# Mutating a minibinder against a Caenorhabditis nigoni UBC core domain-containing protein

The target was the UBC core domain-containing protein of Caenorhabditis nigoni.

Target sequence: MFDADTSLAKFLNDVECATSIYAFEIVDEEQKELKMMLATGDTTPYAGAVYEVVFRFPESYPFGVPHATFGSPIWNTWVHPVNKQVHFDDSQTWNVVDSLAYVEGLIQKPDMDEFSTFFRVARFWAGVYGHR

Starting minibinder sequence: MSKKERKKEELEFLKSMKELLKAVIDTMSLSRLDRFIDLLIEFVDEVEDEDYEDFEDDDDDFDFDELKELLEKLKEQIEKAR

Computed backbone of the complex, before any changes:
Amino acid sequence: MFDADTSLAKFLNDVECATSIYAFEIVDEEQKELKMMLATGDTTPYAGAVYEVVFRFPESYPFGVPHATFGSPIWNTWVHPVNKQVHFDDSQTWNVVDSLAYVEGLIQKPDMDEFSTFFRVARFWAGVYGHR
Amino acid sequence: MSKKERKKEELEFLKSMKELLKAVIDTMSLSRLDRFIDLLIEFVDEVEDEDYEDFEDDDDDFDFDELKELLEKLKEQIEKAR
Repeated sequence: MFDADTSLAKFLNDVECATSIYAFEIVDEEQKELKMMLATGDTTPYAGAVYEVVFRFPESYPFGVPHATFGSPIWNTWVHPVNKQVHFDDSQTWNVVDSLAYVEGLIQKPDMDEFSTFFRVARFWAGVYGHR
Repeated sequence: MSKKERKKEELEFLKSMKELLKAVIDTMSLSRLDRFIDLLIEFVDEVEDEDYEDFEDDDDDFDFDELKELLEKLKEQIEKAR
């Protein structure tokens, strides 16, 4: 049964559970807004960069698709290069942990060939826009 | 991901290219922009040359020549400014 108070309570409980796995900031409890800082290991094109990602979960949580937006441009298969929005598959549900895990995975294990021009563009962009 | 699916994703990136260039043109030095355009030209050539499963690909209406012309014009403008 959906109602706004039950949804928020579910979200906050899921956030509390996620703190044992991930480091993030609660930006706005009522808007279901979180902020995560991401860095990667040496084998990705993003090595040496730090990215800020802001998540906003839907009013109907745990139903619906979250929004996640990178704070700076990133060259990645699942992130729009201009509006910096992460693509979430709307055929599944997205709780807090699943959403954080997915976005972290986009930069920790990017879906690209290290010898491709796509990788070289990603590396170049990380050097331009990635925070240190 | 199949070759056709990968090319389809790559074409989506290329379709946003004009908007992308507008968004980044003031955020890079001329030398960085020059390097980015070189990389983009190489990327466009790679996408254009990729094999298809279907030789008559109906969803491949992308005008590579138009994009290459835009990128070459930008290269010329950067070279004149340097």

Every structure here, and every gain, loss or tie in binding, was computed rather than measured.

## 1. F36A

The predicted interaction with the target suffered badly in the F36A mutant. Phe36, on the binder's second helix, had rested against the target's Phe124 and Trp125. With alanine there, the binder could not be placed reliably, suggesting that this aromatic patch needed a large hydrophobic partner.

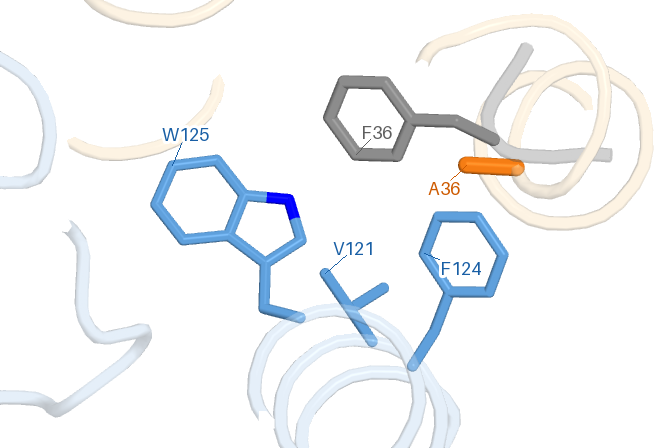
F36A overlaid on the parent's pose near Val121, Phe124 and Trp125, with the old side chain gray, the new one orange and target residues blue. These views use one predicted model apiece and draw its polar contacts as dashes; the description keeps to bonds found in a majority of the models.

## 2. E46V

With E46V, binding was expected to fall far below that of the parent sequence. Glu46, further along the second helix, had hydrogen-bonded to the target's Thr117. Valine's side chain cannot form such a bond, which may explain why this mutant had no dependable binding position.

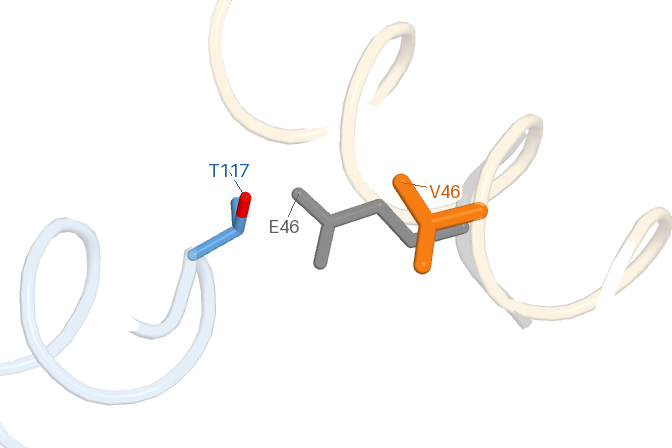
E46V overlaid on the parent's pose beside the target's Thr117.

## 3. E10Q

Our model estimated that E10Q left binding about the same. Glu10, on the first helix, had no consistent partner, whereas the uncharged glutamine lay against the target's Phe118. Binder residues Ala23 and Leu39 also gained packing, but with no clear net benefit, the mutation was not kept.

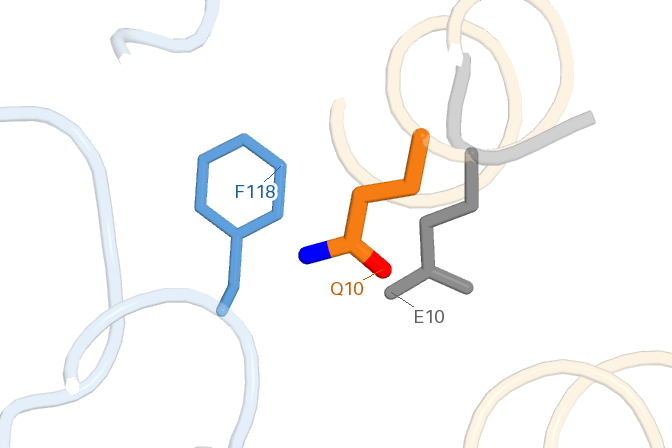
E10Q beside the target's Phe118.

## 4. A23F

The A23F mutant was classed as improving predicted affinity. Ala23, on the first helix, had only grazed the target's Val82. Phenylalanine reached Pro73, Val82, Trp125 and Tyr129, probably covering hydrophobic surface that a methyl group could not. The binder's Arg32 also met the target's Val128. This mutant became the parent sequence.

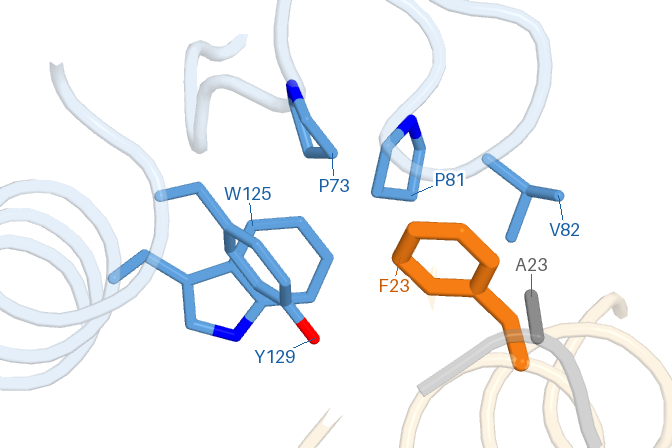
A23F among the target's Pro73, Val82, Trp125 and Tyr129.

## 5. M1H and E9M

Tighter binding was computed for M1H with E9M. At the binder's N-terminus, histidine kept methionine's contact with the target's Trp78 but lost Asp111. On the first helix, Met9 touched the target's Thr77 and Trp78, as Glu9 had. An uncharged, flexible chain may suit that tryptophan better, although neither mutation was tested alone. Both were carried forward.

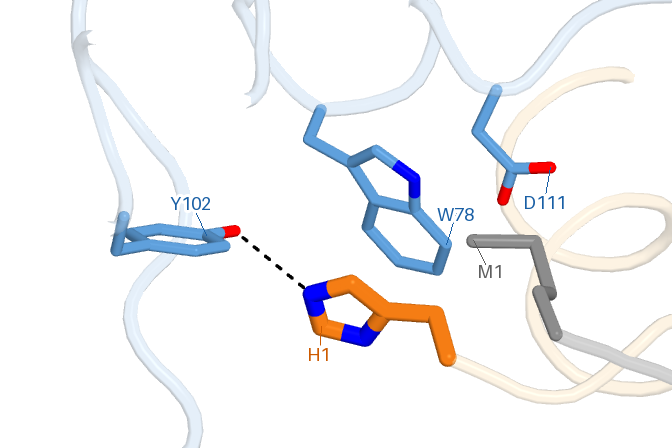
M1H near the target's Trp78, Tyr102 and Asp111, with the old binder overlaid on the new pose.

## 6. H1I and F36Y

The modelled interaction suffered greatly when H1I was paired with F36Y. The binder's first residue traded the target's Trp78 for Asp111, while Tyr36 kept the target's Phe124 and Trp125 but lost Val121. A hydroxyl may fit poorly in that hydrophobic patch, but either mutation could have been responsible.

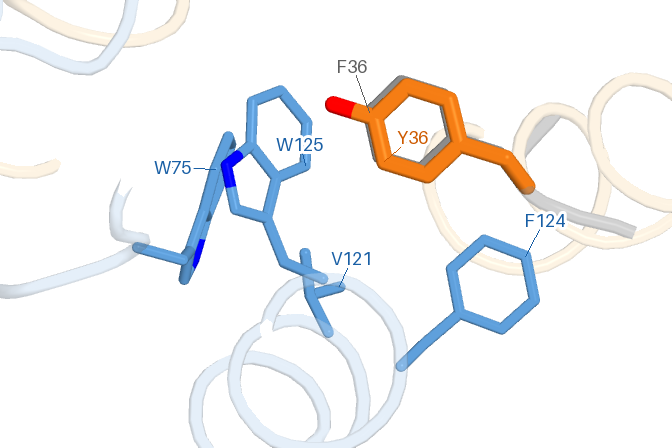
F36Y near the target's Trp75, Val121, Phe124 and Trp125.

## 7. M28K

M28K was expected to reduce binding sharply relative to the parent sequence. Met28, in the loop between the binder's helices, had nestled against the target's Phe124, Trp125, Val128 and Tyr129. Lysine held none of these contacts steadily, presumably because its charged tip preferred water to a nonpolar surface.

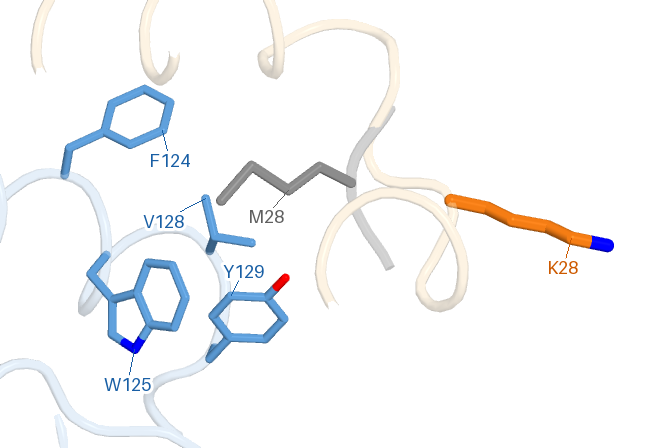
M28K near the target's Phe124, Trp125, Val128 and Tyr129.

## 8. E42D

By our model's estimate, E42D made little difference to binding. Glu42, on the second helix, had formed a salt bridge with the target's Arg120, and the shorter aspartate preserved it. Charge seemed to matter more than length here. The parent sequence stayed as it was.

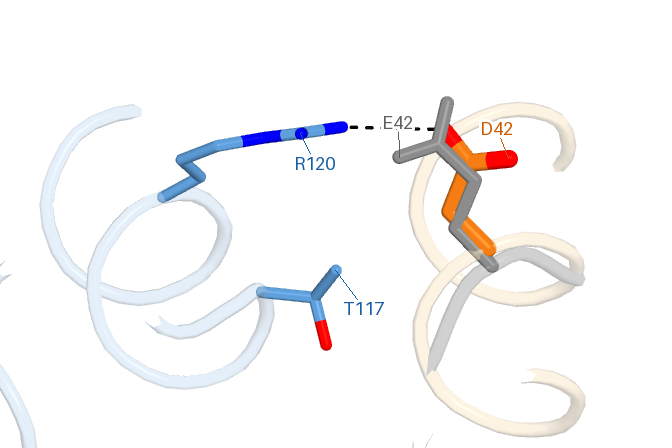
E42D near the target's Thr117 and Arg120.

## 9. F23Q and R35Y

The mutant combining F23Q and R35Y was classed as roughly neutral for predicted affinity. Gln23 only brushed the target's Pro73 and Val82, giving up Trp125 and Tyr129. On the second helix, Tyr35 lay against the target's Phe124, as arginine had. The tyrosine, or a new hydrogen bond from binder Ser16 to target His80, may have offset the lost ring. Neither mutation was kept.

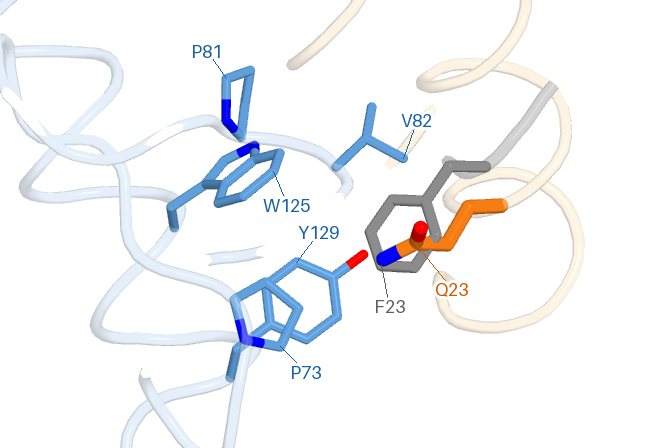
F23Q near the target's Pro73, Val82, Trp125 and Tyr129.

## 10. E5M and F36Y

Weaker binding was computed for E5M with F36Y. Met5, on the first helix, settled against the target's Trp78, which glutamate had scarcely reached. Tyr36 again lost the target's Val121, and binder Phe23 again lost target Val82. This repetition cast suspicion on the tyrosine, although it was never tested alone.

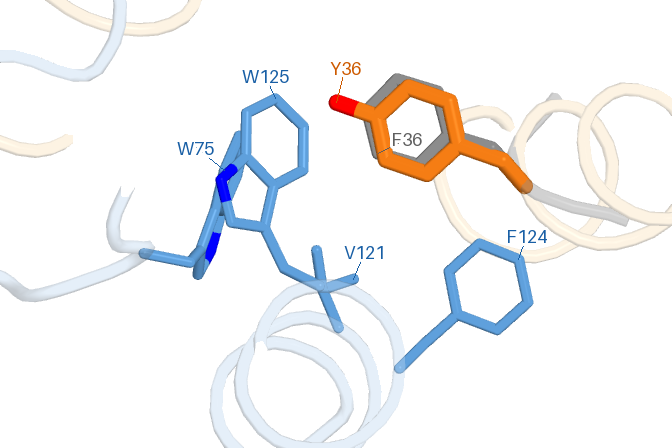
F36Y beside the target's Val121, Phe124 and Trp125.

## 11. L39K and E42Y

The predicted interaction deteriorated severely with L39K and E42Y, both on the second helix. Leu39 had packed against the target's Arg120, Val121 and Phe124, whereas lysine retained only Phe124. Tyr42 touched the target's Thr117 but could not replace the salt bridge to Arg120. Removing an acid and adding a base near that arginine was probably unfavorable, though the two effects could not be separated.

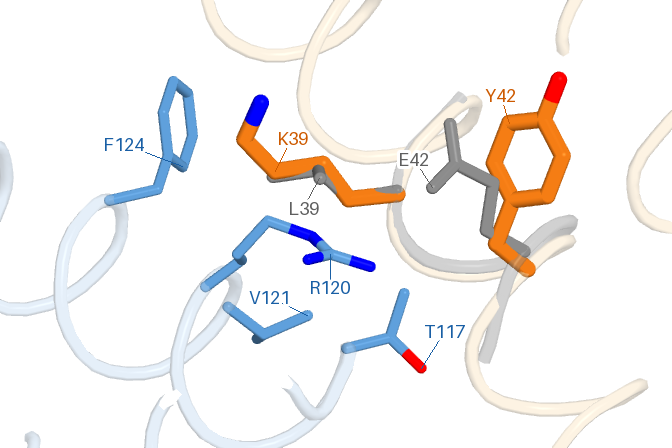
L39K and E42Y near the target's Thr117, Arg120, Val121 and Phe124.

## 12. F43Y

With F43Y, binding was expected to stay about level with the parent sequence. Either ring at this second-helix position rested on the target's Thr117 and Phe118, so the site apparently had room for a hydroxyl. The mutation was not adopted.

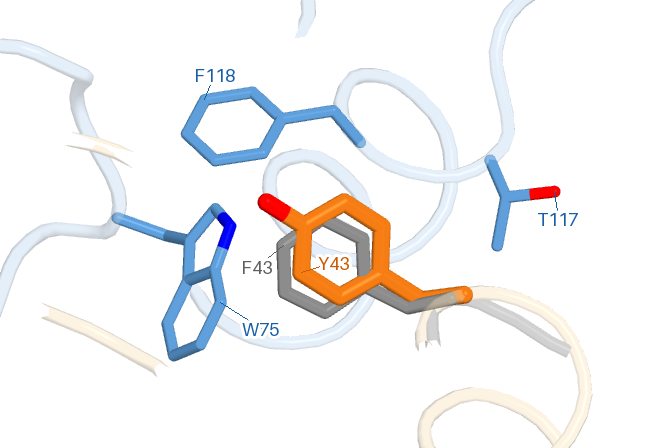
F43Y near the target's Trp75, Thr117 and Phe118.

## 13. H1Y and E46S

Our model estimated that H1Y with E46S diminished binding. Tyr1 kept the target's Trp78, added His87 and hydrogen-bonded to Tyr102. Ser46, however, hardly reached the target's Thr117, whose side chain and backbone had both hydrogen-bonded to Glu46. In light of E46V, this loss plausibly outweighed any gain at the N-terminus.

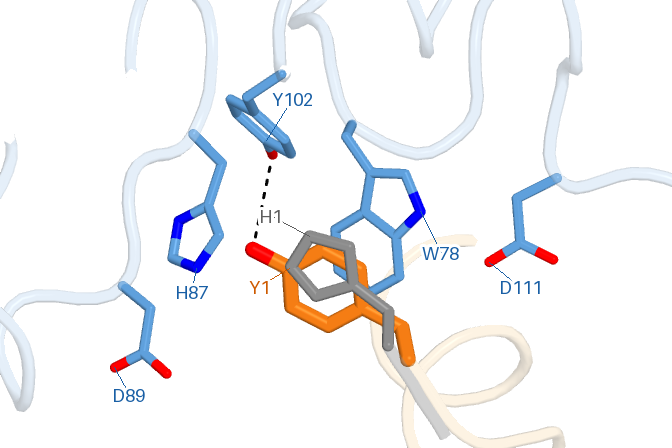
H1Y near the target's Trp78, His87 and Tyr102.

## 14. E10K and E46R

The mutant carrying E10K and E46R was classed as lowering predicted affinity. Lys10 touched the target's Phe118, as Glu10 did in the current parent sequence. Arg46 lost the hydrogen bonds to the target's Thr117 and made only glancing contact. Length alone evidently could not replace a hydrogen-bond acceptor, although Lys10 may have shared the blame.

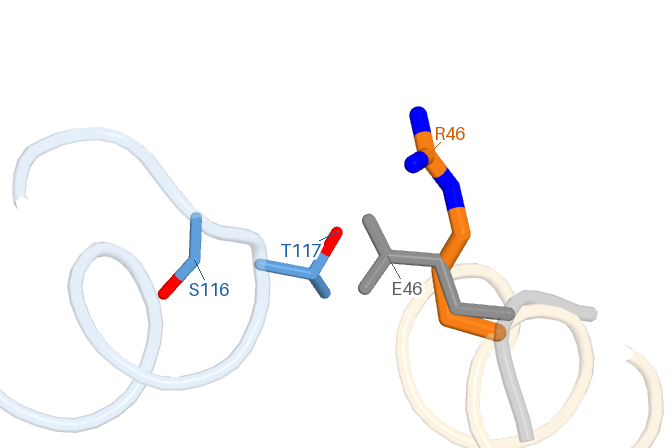
E46R near the target's Ser116 and Thr117.

## 15. E10Q

Tighter binding was computed for E10Q, this time in a parent sequence containing His1, Met9 and Phe23. Gln10 kept glutamate's contact with the target's Phe118 and also packed against Thr77 and hydrogen-bonded to it. That bond had not appeared in the earlier E10Q mutant, so the amide's value probably depended on its surroundings. This mutant became the parent sequence.

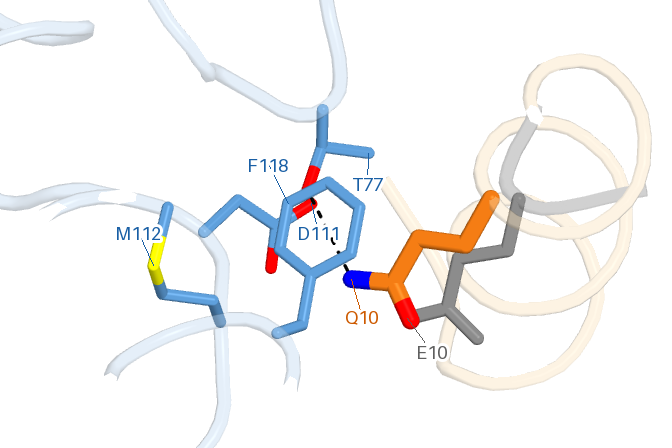
E10Q near the target's Thr77, Asp111, Met112 and Phe118.

## 16. Q10M and F23Y

The modelled interaction suffered with Q10M and F23Y. Met10 stayed on the target's Phe118 but lost Thr77, hydrogen bond included. Tyr23 retained the target's Pro73 and Tyr129 while losing Val82 and Trp125. Either the missing amide or the added hydroxyl could have accounted for the decline.

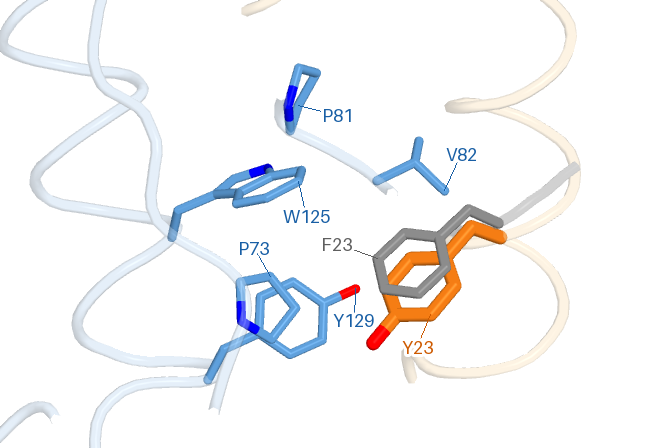
F23Y near the target's Pro73, Val82, Trp125 and Tyr129.

## 17. R6Y

R6Y was expected to leave binding far weaker than in the parent sequence. Arg6, on the first helix, had packed against the target's Asp111 and Met112 and formed a salt bridge with the aspartate. Tyrosine kept the packing but lacked the charge. It also contacted the target's Thr77, which binder Gln10 lost, so the ring may have disrupted a neighboring hydrogen bond too.

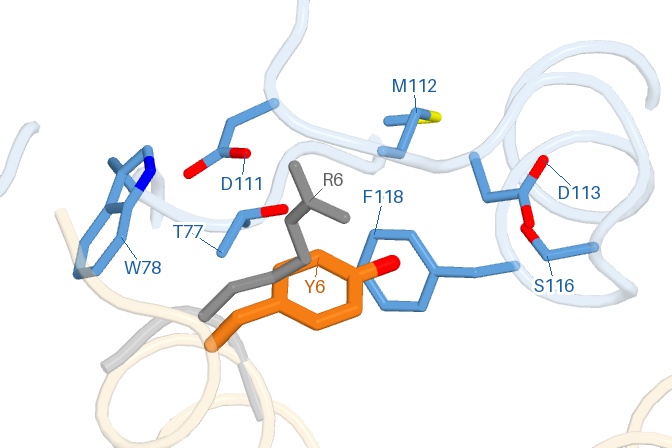
R6Y near the target's Thr77, Asp111 and Met112.

## 18. F13M

Our model estimated that F13M weakened binding. Phe13, on the first helix, had sat among the target's Trp75, Thr77, Pro81 and Phe118. Methionine kept all but Thr77, and binder Gln10 lost its hydrogen bond to that threonine. The rigid ring probably filled this site better and helped to position its neighbor.

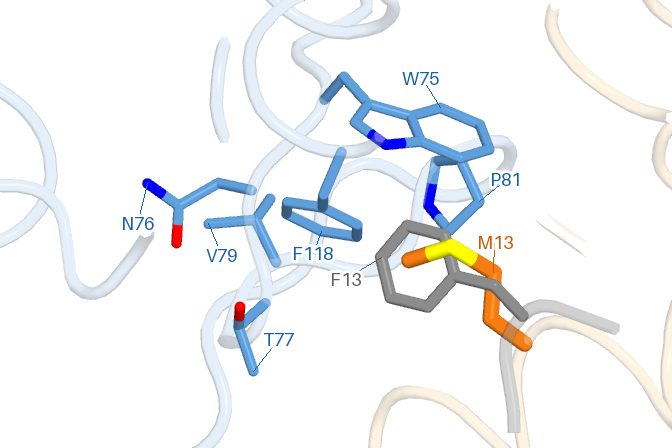
F13M among the target's Trp75, Thr77, Pro81 and Phe118.

## The final design and what the target favors

The best design was mutant 15, carrying M1H, E9M, E10Q and A23F. It was predicted to bind far better than the starting design, with a confidently modelled interface.

Final sequence: HSKKERKKMQLEFLKSMKELLKFVIDTMSLSRLDRFIDLLIEFVDEVEDEDYEDFEDDDDDFDFDELKELLEKLKEQIEKAR

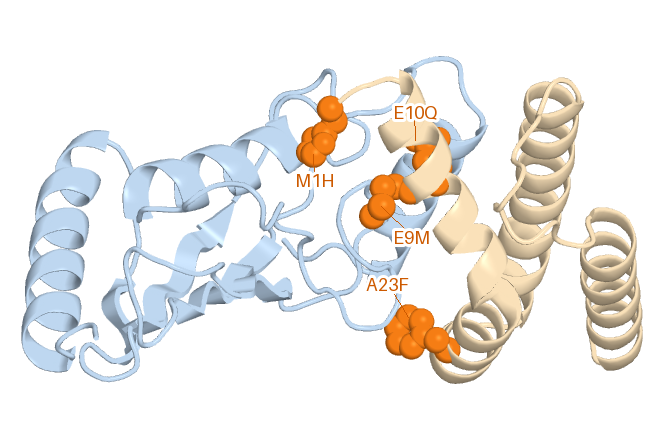
The final complex, with the target pale blue, the binder pale orange and side chains that differ from the start as orange spheres.

The predictions favored hydrophobic coverage of the target's Trp75, Pro81, Phe118, Val121, Phe124, Trp125 and Tyr129. On the binder, this meant phenylalanine at 13 and 36, methionine at 28 and probably leucine at 39. Phenylalanine beat alanine at 23, although glutamine was tolerated there alongside Tyr35, and position 43 accepted phenylalanine or tyrosine. His1 and Met9 helped as a pair beside the target's Trp78.

Around this core, the predictions favored matched polar partners: arginine at binder position 6 for the target's Asp111, glutamine at 10 for Thr77, either acid at 42 for Arg120, and glutamate at 46 for Thr117. They argued against shrinking Phe36, replacing Phe13 with methionine, putting lysine at 28 or giving up those polar pairings. On the weaker evidence of double mutants, they also disfavored tyrosine at 36 and lysine at 39.